Q: The target is an RHS repeat domain-containing protein from Enterobacterales: MLCGQDDDGLRERKVTRNARAQVVSAADPAGHLTRLRYDRLGRLTTLTNPNRESWRFEYDATGRLKGQRDYAGRLTEYRHDALGQVTEVIRHPLPGSQEAPLVTAFEYDVLGRLTERELYSELRMSEHIVHHR

The starting binder is a nanobody, numbered sequentially rather than by an antibody scheme: QVQLQESGGGLVQPGGSLRLSCAASGRILGVRVMSWFRQAPGKEREFVATATRSFNEAFYADSVQGRFTVSRDNAKNTVYLQMNSLKPEDTAVYYCAIIAKLSRREYEPYWGQGTQVTVSS

Predicted structure:
């Protein structure tokens, strides 16, 4: 359990840590608490803001980011190539929304440099249903 | 190429249930998105539900939340829509829709022919 330090002459910013010295909470000078949780392999799984909203992270068996859920609950899925580079991002709709899922794809050259920034596909409706692609 | 085979529509009383299915076949490296849409007469086609590929979870339009359940079988490239507590306003043609990876660079949307669901009042 560790106390963090950020002294501007008024009060210290406070942090607490788990047994592995990872930050599990941080309070700003006004006492607003941000909380962090980790899995048994030490990877961040949950970031909770002072309003008790949580950003969540999930990992595949190789330790790569499989998906995340933002504070509004929107799920984004990730796929990777053999080198661990993100090749696809699938953005899902918010609960209750009328949005369709979106796929964004990325390509890399043999040196790992991004060669195609966005190759994307979405479920398009007919032209007499007004829907931007 | 890619073909979608839909089934399961029909006529049902209010409060009843139907189960739709849709199987994708053809040269597909993987199916990234499997979703259901619907279009009532005189209205725009609207999103109904999507099943995640890698998570045990799904997303729904507000109008069907709690009554409909979408699921997918990745081994069979098949998506299902279980529709419970059906209401007359659920009457529509239901379309399965997918985004399939066909090659390293080729991601393409495909739509089913549509399946009529009619909920008599």
């Amino acid at each position: 359990m560790l106390c963090g330090q950020d002294d501007d002459g008024l009060r210290e910013r406070k942090v607490t840590r788990n047994a592995r010295a990872q930050v599990v909470s941080a309070a700003d000078p006004a006492g607003h608490l941000t909380r962090l949780r980790y899995d048994r392999l030490g990877r961040l799984t949950t970031l909770t803001n002072p309003n008790r909203e949580s950003w969540r992270f999930e990992y595949d068996a190789t330790g790569r980011l499989k998906g995340q859920r933002d504070y509004a609950g929107r799920l984004t899925e990730y796929r990777h190539d053999a080198l661990g580079q993100v090749t696809e991002v699938i953005r899902h709709p918010l609960p209750g929304s009328q949005e369709a899922p979106l796929v964004t794809a990325f390509e890399y050259d043999v040196l790992g440099r991004l060669t195609e920034r966005e190759l994307y596909s979405e479920l398009r409706m007919s032209e007499h249903i007004v829907h931007h692609r | 190429q890619v073909q979608l085979q839909e089934s399961g529509g029909g006529l049902v009383q209010p409060g009843g249930s139907l189960r739709l299915s849709c199987a994708a076949s053809g040269r597909i490296l993987g199916v990234r998105v499997m979703s259901w849409f619907r279009q009532a007469p005189g209205k725009e086609r609207e999103f109904v539900a999507t099943a995640t590929r890698s998570f045990n979870e799904a997303f729904y339009a507000d109008s069907v939340q709690g009554r409909f359940t979408v699921s997918r079988d990745n081994a069979k490239n098949t998506v299902y829509l279980q529709m419970n507590s059906l209401k007359p306003e659920d009457t529509a043609v239901y379309y399965c829709a997918i985004i399939a990876k066909l090659s390293r660079r080729e991601y393409e949307p495909y739509w089913g022919q549509g399946t009529q669901v009619t909920v008599s009042s």

A: Every structure and effect described here comes from computational prediction, not measurement.

Q: Judge the variant with binder substitutions Arg53 to Glu, Phe55 to Gly and Glu57 to Asp: does predicted binding drop?

A: Yes, it is predicted to drop sharply, so the starting design remains the reference. In its CDR2 loop, Arg53 sits near the target's like-charged Arg79, Glu57 forms a salt bridge with target Arg69, and Phe55 lies across target Glu58, Lys66, Gly67, Leu75 and Glu77. The variant has no reliable pose. Losing that broad aromatic contact is a plausible cause, though the three substitutions cannot be separated.

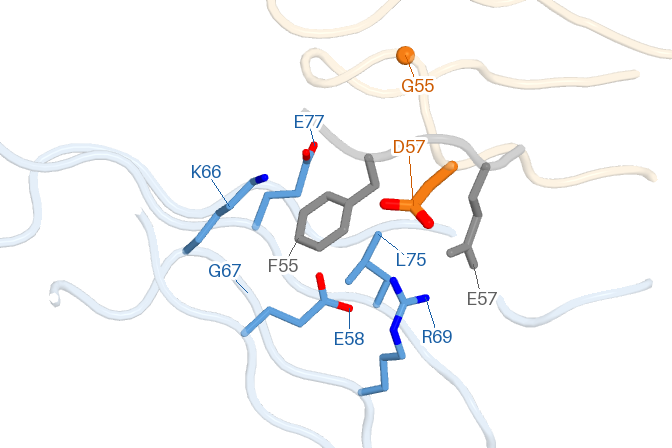
Phe55 to Gly and Glu57 to Asp are overlaid on the reference pose, with old side chains gray, new ones orange, and target residues including Lys66, Arg69 and Leu75 blue. In every panel, a dashed line is a polar contact in that particular model; the text follows the consensus of the predictions, so the two can differ.

Q: Do Ile99 to Thr and Tyr107 to Ala disrupt the modelled association?

A: Yes, association is predicted to be badly disrupted. In CDR3, Ile99 rests against target Val103 and Ser121 through Leu123, while Tyr107 covers target Val103 and Ala105 and hydrogen bonds to Glu88. The variant cannot be placed with confidence, but two smaller side chains probably leave this partly hydrophobic patch poorly covered.

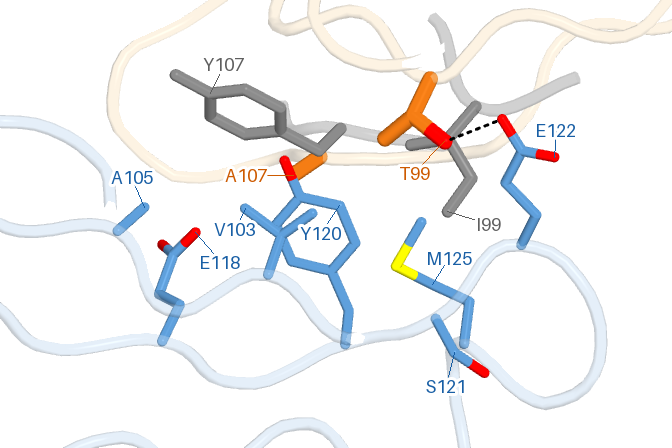
Ile99 to Thr and Tyr107 to Ala are shown with target Val103, Ala105, Tyr120 and Glu122.

Q: Could Thr52 to Tyr and Pro109 to Phe boost predicted affinity?

A: No, they likely reduce it greatly. Thr52 in CDR2 touches target His92, and Pro109 in CDR3 only grazes target Ser121 through Leu123. An aromatic ring may be hard to accommodate at either site, but no dependable pose emerges to show a clash.

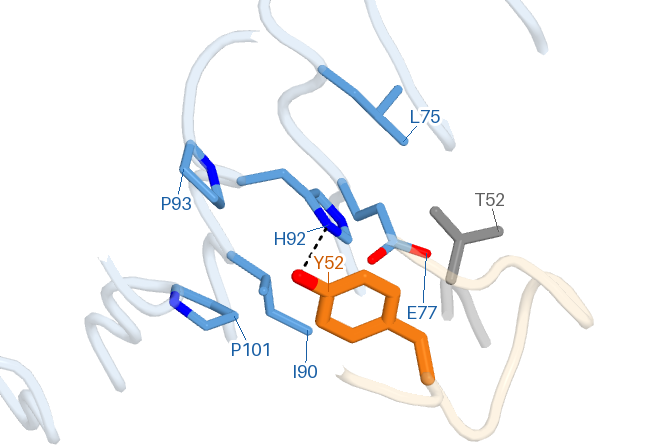
Thr52 to Tyr is shown with target Leu75, Ile90 and His92.

Q: Do Arg53 to Glu, Ser54 to Asp and Glu57 to Leu sacrifice computed binding strength?

A: No, predicted strength improves, and this variant becomes the reference. Glu53 and Asp54 both form salt bridges with target Arg79, which previously faced the binder's positive Arg53. Position 54 gives up backbone hydrogen bonds to target Lys66 and Glu77, and its new charge sits near Glu77. Leu57 leans on target Arg69 in place of the old salt bridge.

Elsewhere, binder Ser35 gains a hydrogen bond to target Glu122, while binder Ala97 and Ile99 lose touch with target Leu123. Better charge matching around Arg79 may outweigh the costs, but the gain belongs to the set.

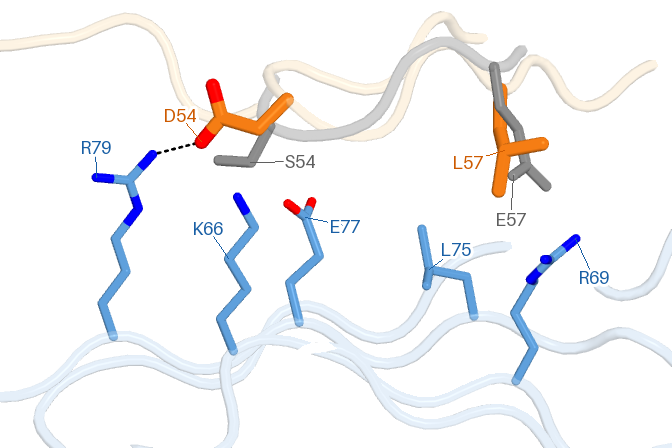
Ser54 to Asp and Glu57 to Leu are shown with target Lys66, Arg69, Glu77 and Arg79.

Q: Judge the variant with Ser35 to Asp, Thr50 to Asn and Pro109 to Tyr: does predicted binding fall?

A: Yes, it falls steeply in the prediction, leaving no trustworthy pose. Asp35 would put a negative charge where the CDR1 serine bonds to target Glu122, which suggests repulsion. Asn50 may also fit less well than threonine against target Pro93 and Pro101, and Tyr109 adds bulk where proline only brushes target Ser121.

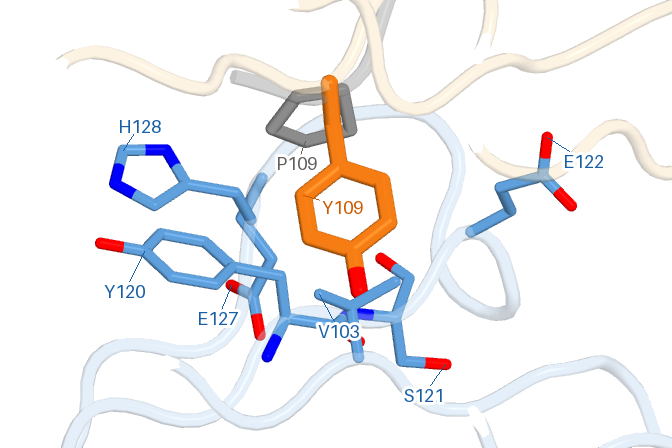
Pro109 to Tyr is overlaid on the reference pose with target Tyr120, Ser121 and Glu122.

Q: Do Glu106 to Arg and Glu108 to Arg disrupt the modelled association?

A: No, association is predicted to strengthen, and both substitutions carry forward into the reference. Neither CDR3 position makes a steady target contact before or after, so contacts do not explain the gain. A more positive loop might suit the acidic residues on this face of the target at longer range.

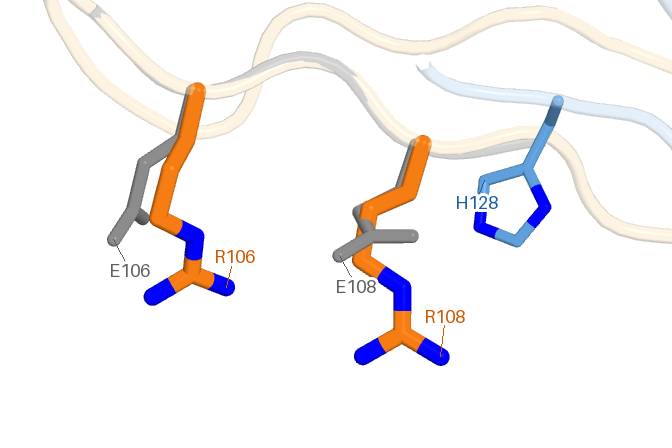
Glu106 to Arg and Glu108 to Arg are shown with target His128.

Q: Could Arg32 to Trp and Ser35 to Lys raise predicted affinity?

A: No, expected affinity is far lower. Arg32 in CDR1 forms a salt bridge with target Glu88 and lies against Arg79 and Ile90. Tryptophan cannot keep that charge pair, and lysine may be too long for the spot where Ser35 meets target Glu122. The variant's placement is too uncertain to confirm either idea.

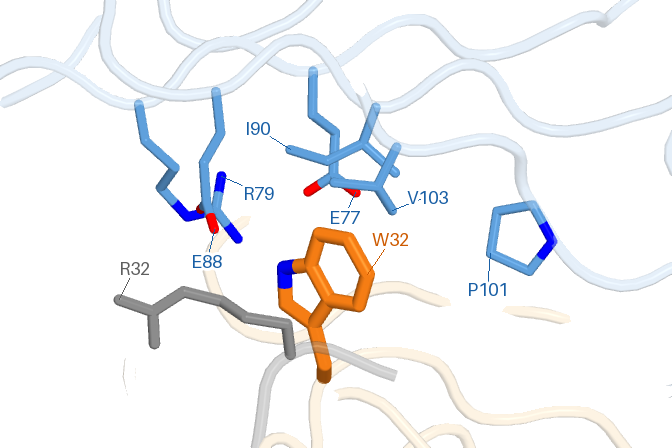
Arg32 to Trp is shown with target Arg79, Glu88 and Ile90.

Q: Do Ile98 to Thr and Pro109 to Asp sacrifice computed binding strength?

A: Yes, much of the predicted strength is lost, along with any reliable pose. In the current reference, Ile98 only skims target Glu122, and Pro109 rests on target Met125. Aspartate may be unwelcome near that methionine and glutamate, or the substitutions may alter the shape of CDR3.

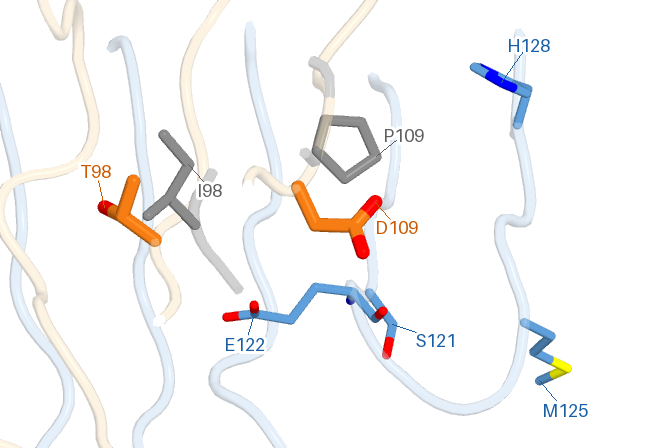
Ile98 to Thr and Pro109 to Asp are shown with target Ser121, Glu122 and Met125.

Q: Judge the variant with Asp54 to Arg and Pro109 to Met: does predicted binding drop?

A: No, it holds about steady in the prediction, and the reference is unchanged. Asp54 pairs with target Arg79 while sitting near the like-charged Glu77. Arg54 reverses that arrangement, and also touches target Lys66 and hydrogen bonds to the Tyr78 backbone. Position 109 trades target Met125 for Tyr120 and Ser121. Either charge at 54 seems able to find a partner, though the two substitutions could be offsetting each other.

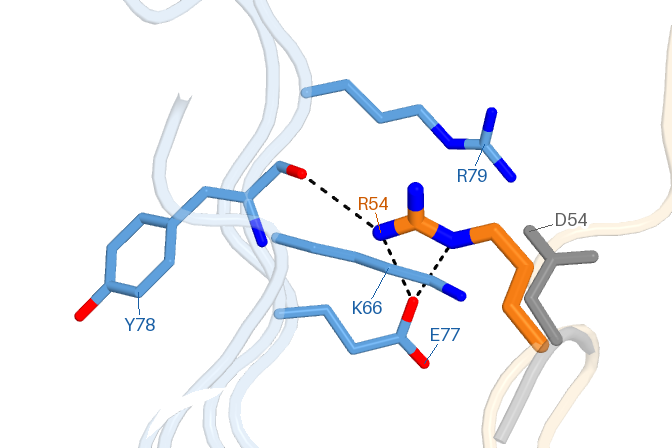
Asp54 to Arg is shown with target Lys66, Glu77, Tyr78 and Arg79.

Q: Do Phe55 to Tyr, Arg105 to Trp and Tyr110 to Ile disrupt the modelled association?

A: Yes, predicted association is far weaker. Trp105 in CDR3 still touches target Glu107 but lacks arginine's salt bridge. Tyr55 keeps the phenylalanine's contacts except target Gly67, and position 110 has no lasting contact either way. Binder Leu57 also parts from target Arg69, and binder Asp62 loses its backbone hydrogen bond to target Gly96. The missing charge pair and this wider loosening may both contribute.

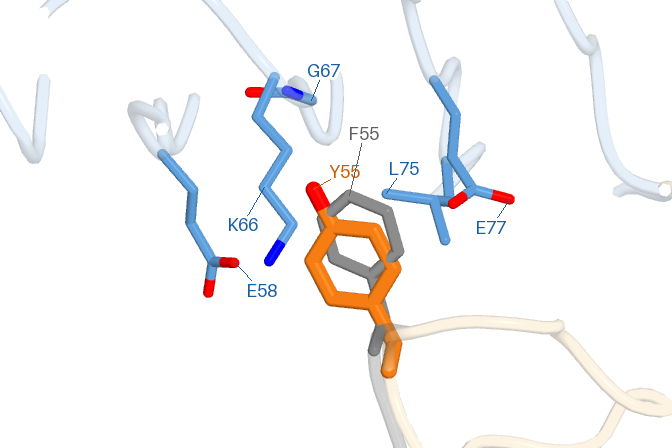
Phe55 to Tyr is shown with target Glu58, Lys66, Gly67, Leu75 and Glu77.

Q: Could Val33 to His and Pro109 to Tyr boost predicted affinity?

A: No, they likely cut it severely. Val33 in CDR1 meets target Pro101, and binder Pro109 meets target Met125. Larger, more polar rings may spoil these compact nonpolar contacts, although the variant yields no convincing pose to inspect.

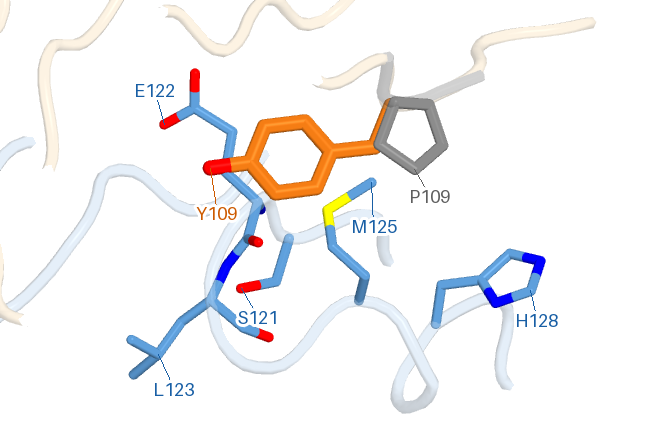
Pro109 to Tyr is overlaid on the reference pose with target Glu122, Leu123 and Met125.

Q: Do Ser35 to Leu, Asp54 to Val and Phe55 to Tyr sacrifice computed binding strength?

A: Yes, the predicted loss is large, and the binder shifts. Leu35 touches target Pro101 instead of bonding to Glu122. Val54 lacks the salt bridge to target Arg79 and sits against Glu58, Lys66 and Glu77, part of the patch that binder Phe55 covers in the reference. Tyr55 has no stable contact. Removing two polar anchors may be what lets the binder slide.

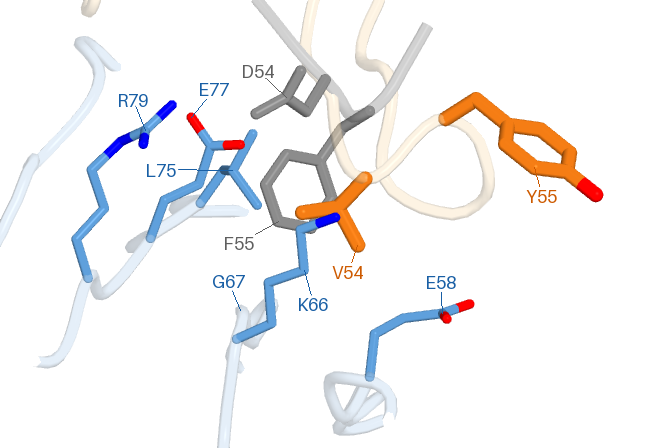
Asp54 to Val and Phe55 to Tyr are shown with target Glu58, Lys66, Glu77 and Arg79.

Q: Judge the variant with Ser35 to Arg and Phe59 to Trp: does predicted binding decline?

A: Yes, it is predicted to decline greatly, again with a shifted pose. Arg35 bonds to the backbone of target Ser97 and Glu99 rather than to Glu122. In CDR2, Trp59 keeps target His92 and Pro95 but loses Leu75 and Pro93. Both side chains are larger, and either may be too big for the original fit.

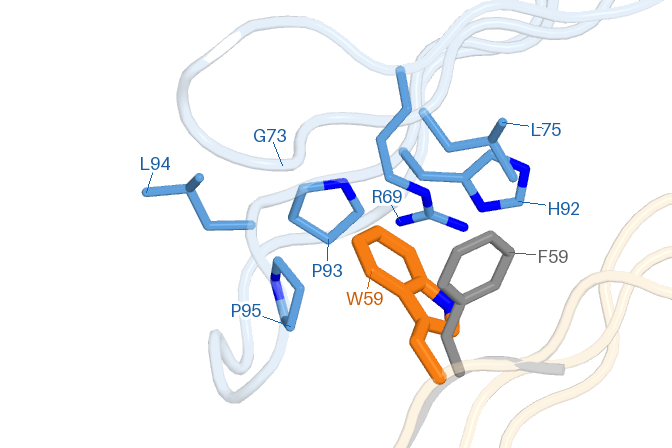
Phe59 to Trp is shown with target Leu75, His92, Pro93 and Pro95, with the reference binder laid onto the variant's pose.

Q: Do Val33 to Asp and Thr50 to Val disrupt the modelled association?

A: Yes, severe disruption is predicted, with no clear pose. Both original residues touch target Pro101, and Thr50 also meets target Pro93. Placing a charge against a nonpolar proline ring looks costly, but losing the threonine hydroxyl could matter too.

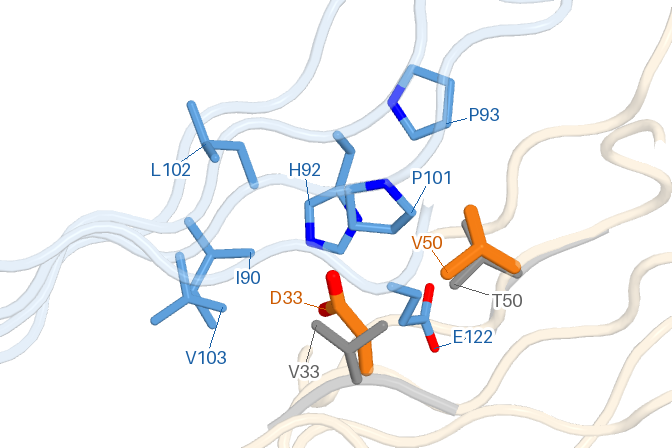
Val33 to Asp and Thr50 to Val are overlaid on the reference pose with target His92, Pro93 and Pro101.

Q: Could Arg32 to Tyr and Arg105 to Lys increase predicted affinity?

A: No, expected affinity falls a long way. Tyr32 still touches target Glu88 and Ile90, but a hydrogen bond replaces the salt bridge. Lys105 stays positive yet scarcely reaches target Glu107. The binder moves, and its Ser35 loses target Glu122. The two arginine salt bridges may help hold the pose, though their separate contributions are unknown.

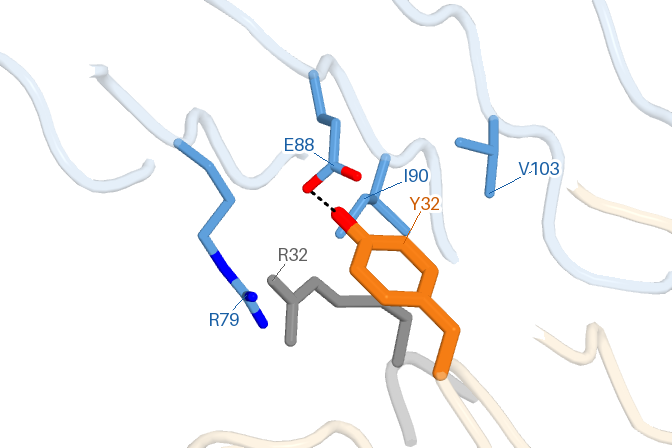
Arg32 to Tyr is shown with target Arg79, Glu88, Ile90 and Val103.

Q: Do Asp54 to Ser and Leu57 to Glu sacrifice computed binding strength?

A: Yes, restoring these starting residues costs a great deal of predicted strength. Ser54 hydrogen bonds to target Glu77 instead of pairing with Arg79, and Glu57 regains its salt bridge to target Arg69. Meanwhile, binder Phe55 loses target Lys66 and Glu77, and binder Glu53 comes near the like-charged Glu77. This suggests that Glu53 depends on its neighbours, and that a recovered salt bridge need not mean a better fit.

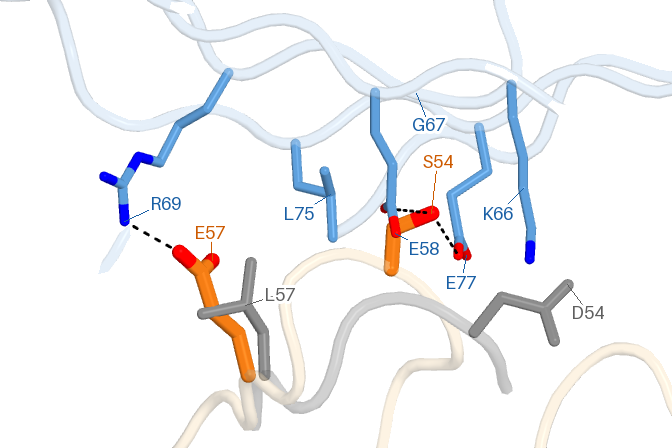
Asp54 to Ser and Leu57 to Glu are shown with target Arg69, Leu75 and Glu77, with the reference binder laid onto the variant's pose.

Q: Judge the variant with Asp54 to Gly, Phe59 to Ile and Tyr107 to Val: does predicted binding drop?

A: Yes, it is predicted to drop. Gly54 trades the salt bridge with target Arg79 for a backbone hydrogen bond to Glu77. Ile59 keeps target His92 and Pro93 but misses Leu75 and Pro95. Val107 stays against target Tyr120, adding a backbone hydrogen bond, but loses Glu88 and Ala105. The smaller residues seem to preserve only part of the interface.

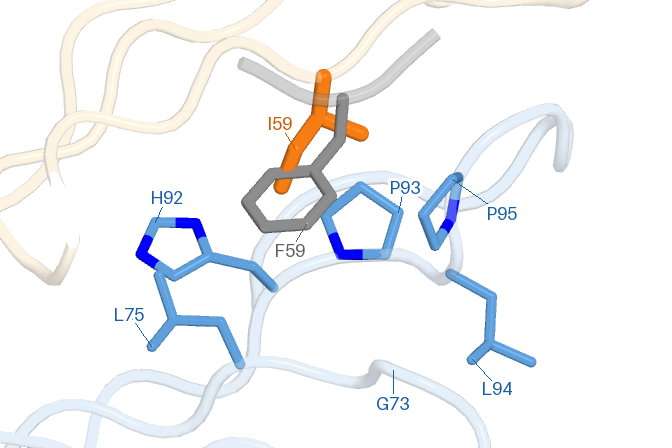
Phe59 to Ile is shown with target Leu75, His92, Pro93 and Pro95.

Q: Which design comes out best overall?

A: The reference carrying Arg53 to Glu, Ser54 to Asp, Glu57 to Leu, Glu106 to Arg and Glu108 to Arg. It has a confidently modelled interface and is predicted to bind far better than the start.

Its sequence is: QVQLQESGGGLVQPGGSLRLSCAASGRILGVRVMSWFRQAPGKEREFVATATEDFNLAFYADSVQGRFTVSRDNAKNTVYLQMNSLKPEDTAVYYCAIIAKLSRRRYRPYWGQGTQVTVSS

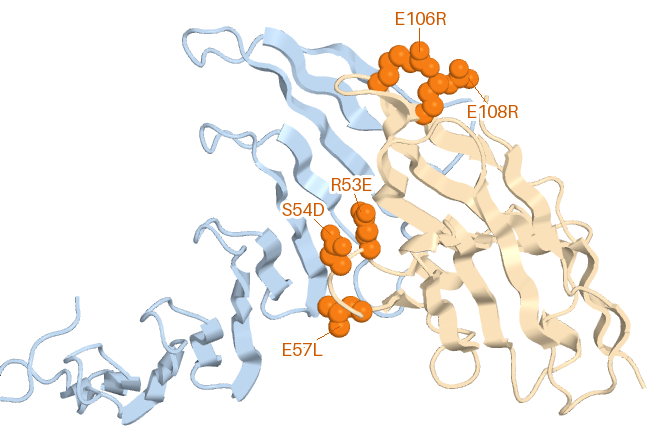
The whole complex shows the target in pale blue and the binder in pale orange, with side chains that differ from the start as orange spheres.

Q: What does this target want from a binder?

A: The predictions favor locally matched charges: binder Glu53 and Asp54 at target Arg79, binder Arg32 and Lys101 at target Glu88, and binder Arg105 at target Glu107. Arginine also appears tolerable at 54, at least alongside Met109. Arginines at 106 and 108 are favored together despite lacking steady contacts.

They also favor keeping the binder's close fit: Phe55 across the target strands around Leu75, Leu57 against target Arg69, Phe59 on target His92 and the nearby prolines, Ile99 on target Val103, and Tyr107 between target Glu88 and Tyr120. Compact Val33, Thr50 and Thr52 suit the target's proline-rich loop, and small, polar Ser35 suits target Glu122. Framework Phe37, Phe47 and Trp111 add contacts but are untested.

The predictions discourage enlarging those compact residues, shrinking the contacting aromatics, or replacing Arg32 and Arg105. Since every variant combines substitutions, these preferences for individual positions remain inferences.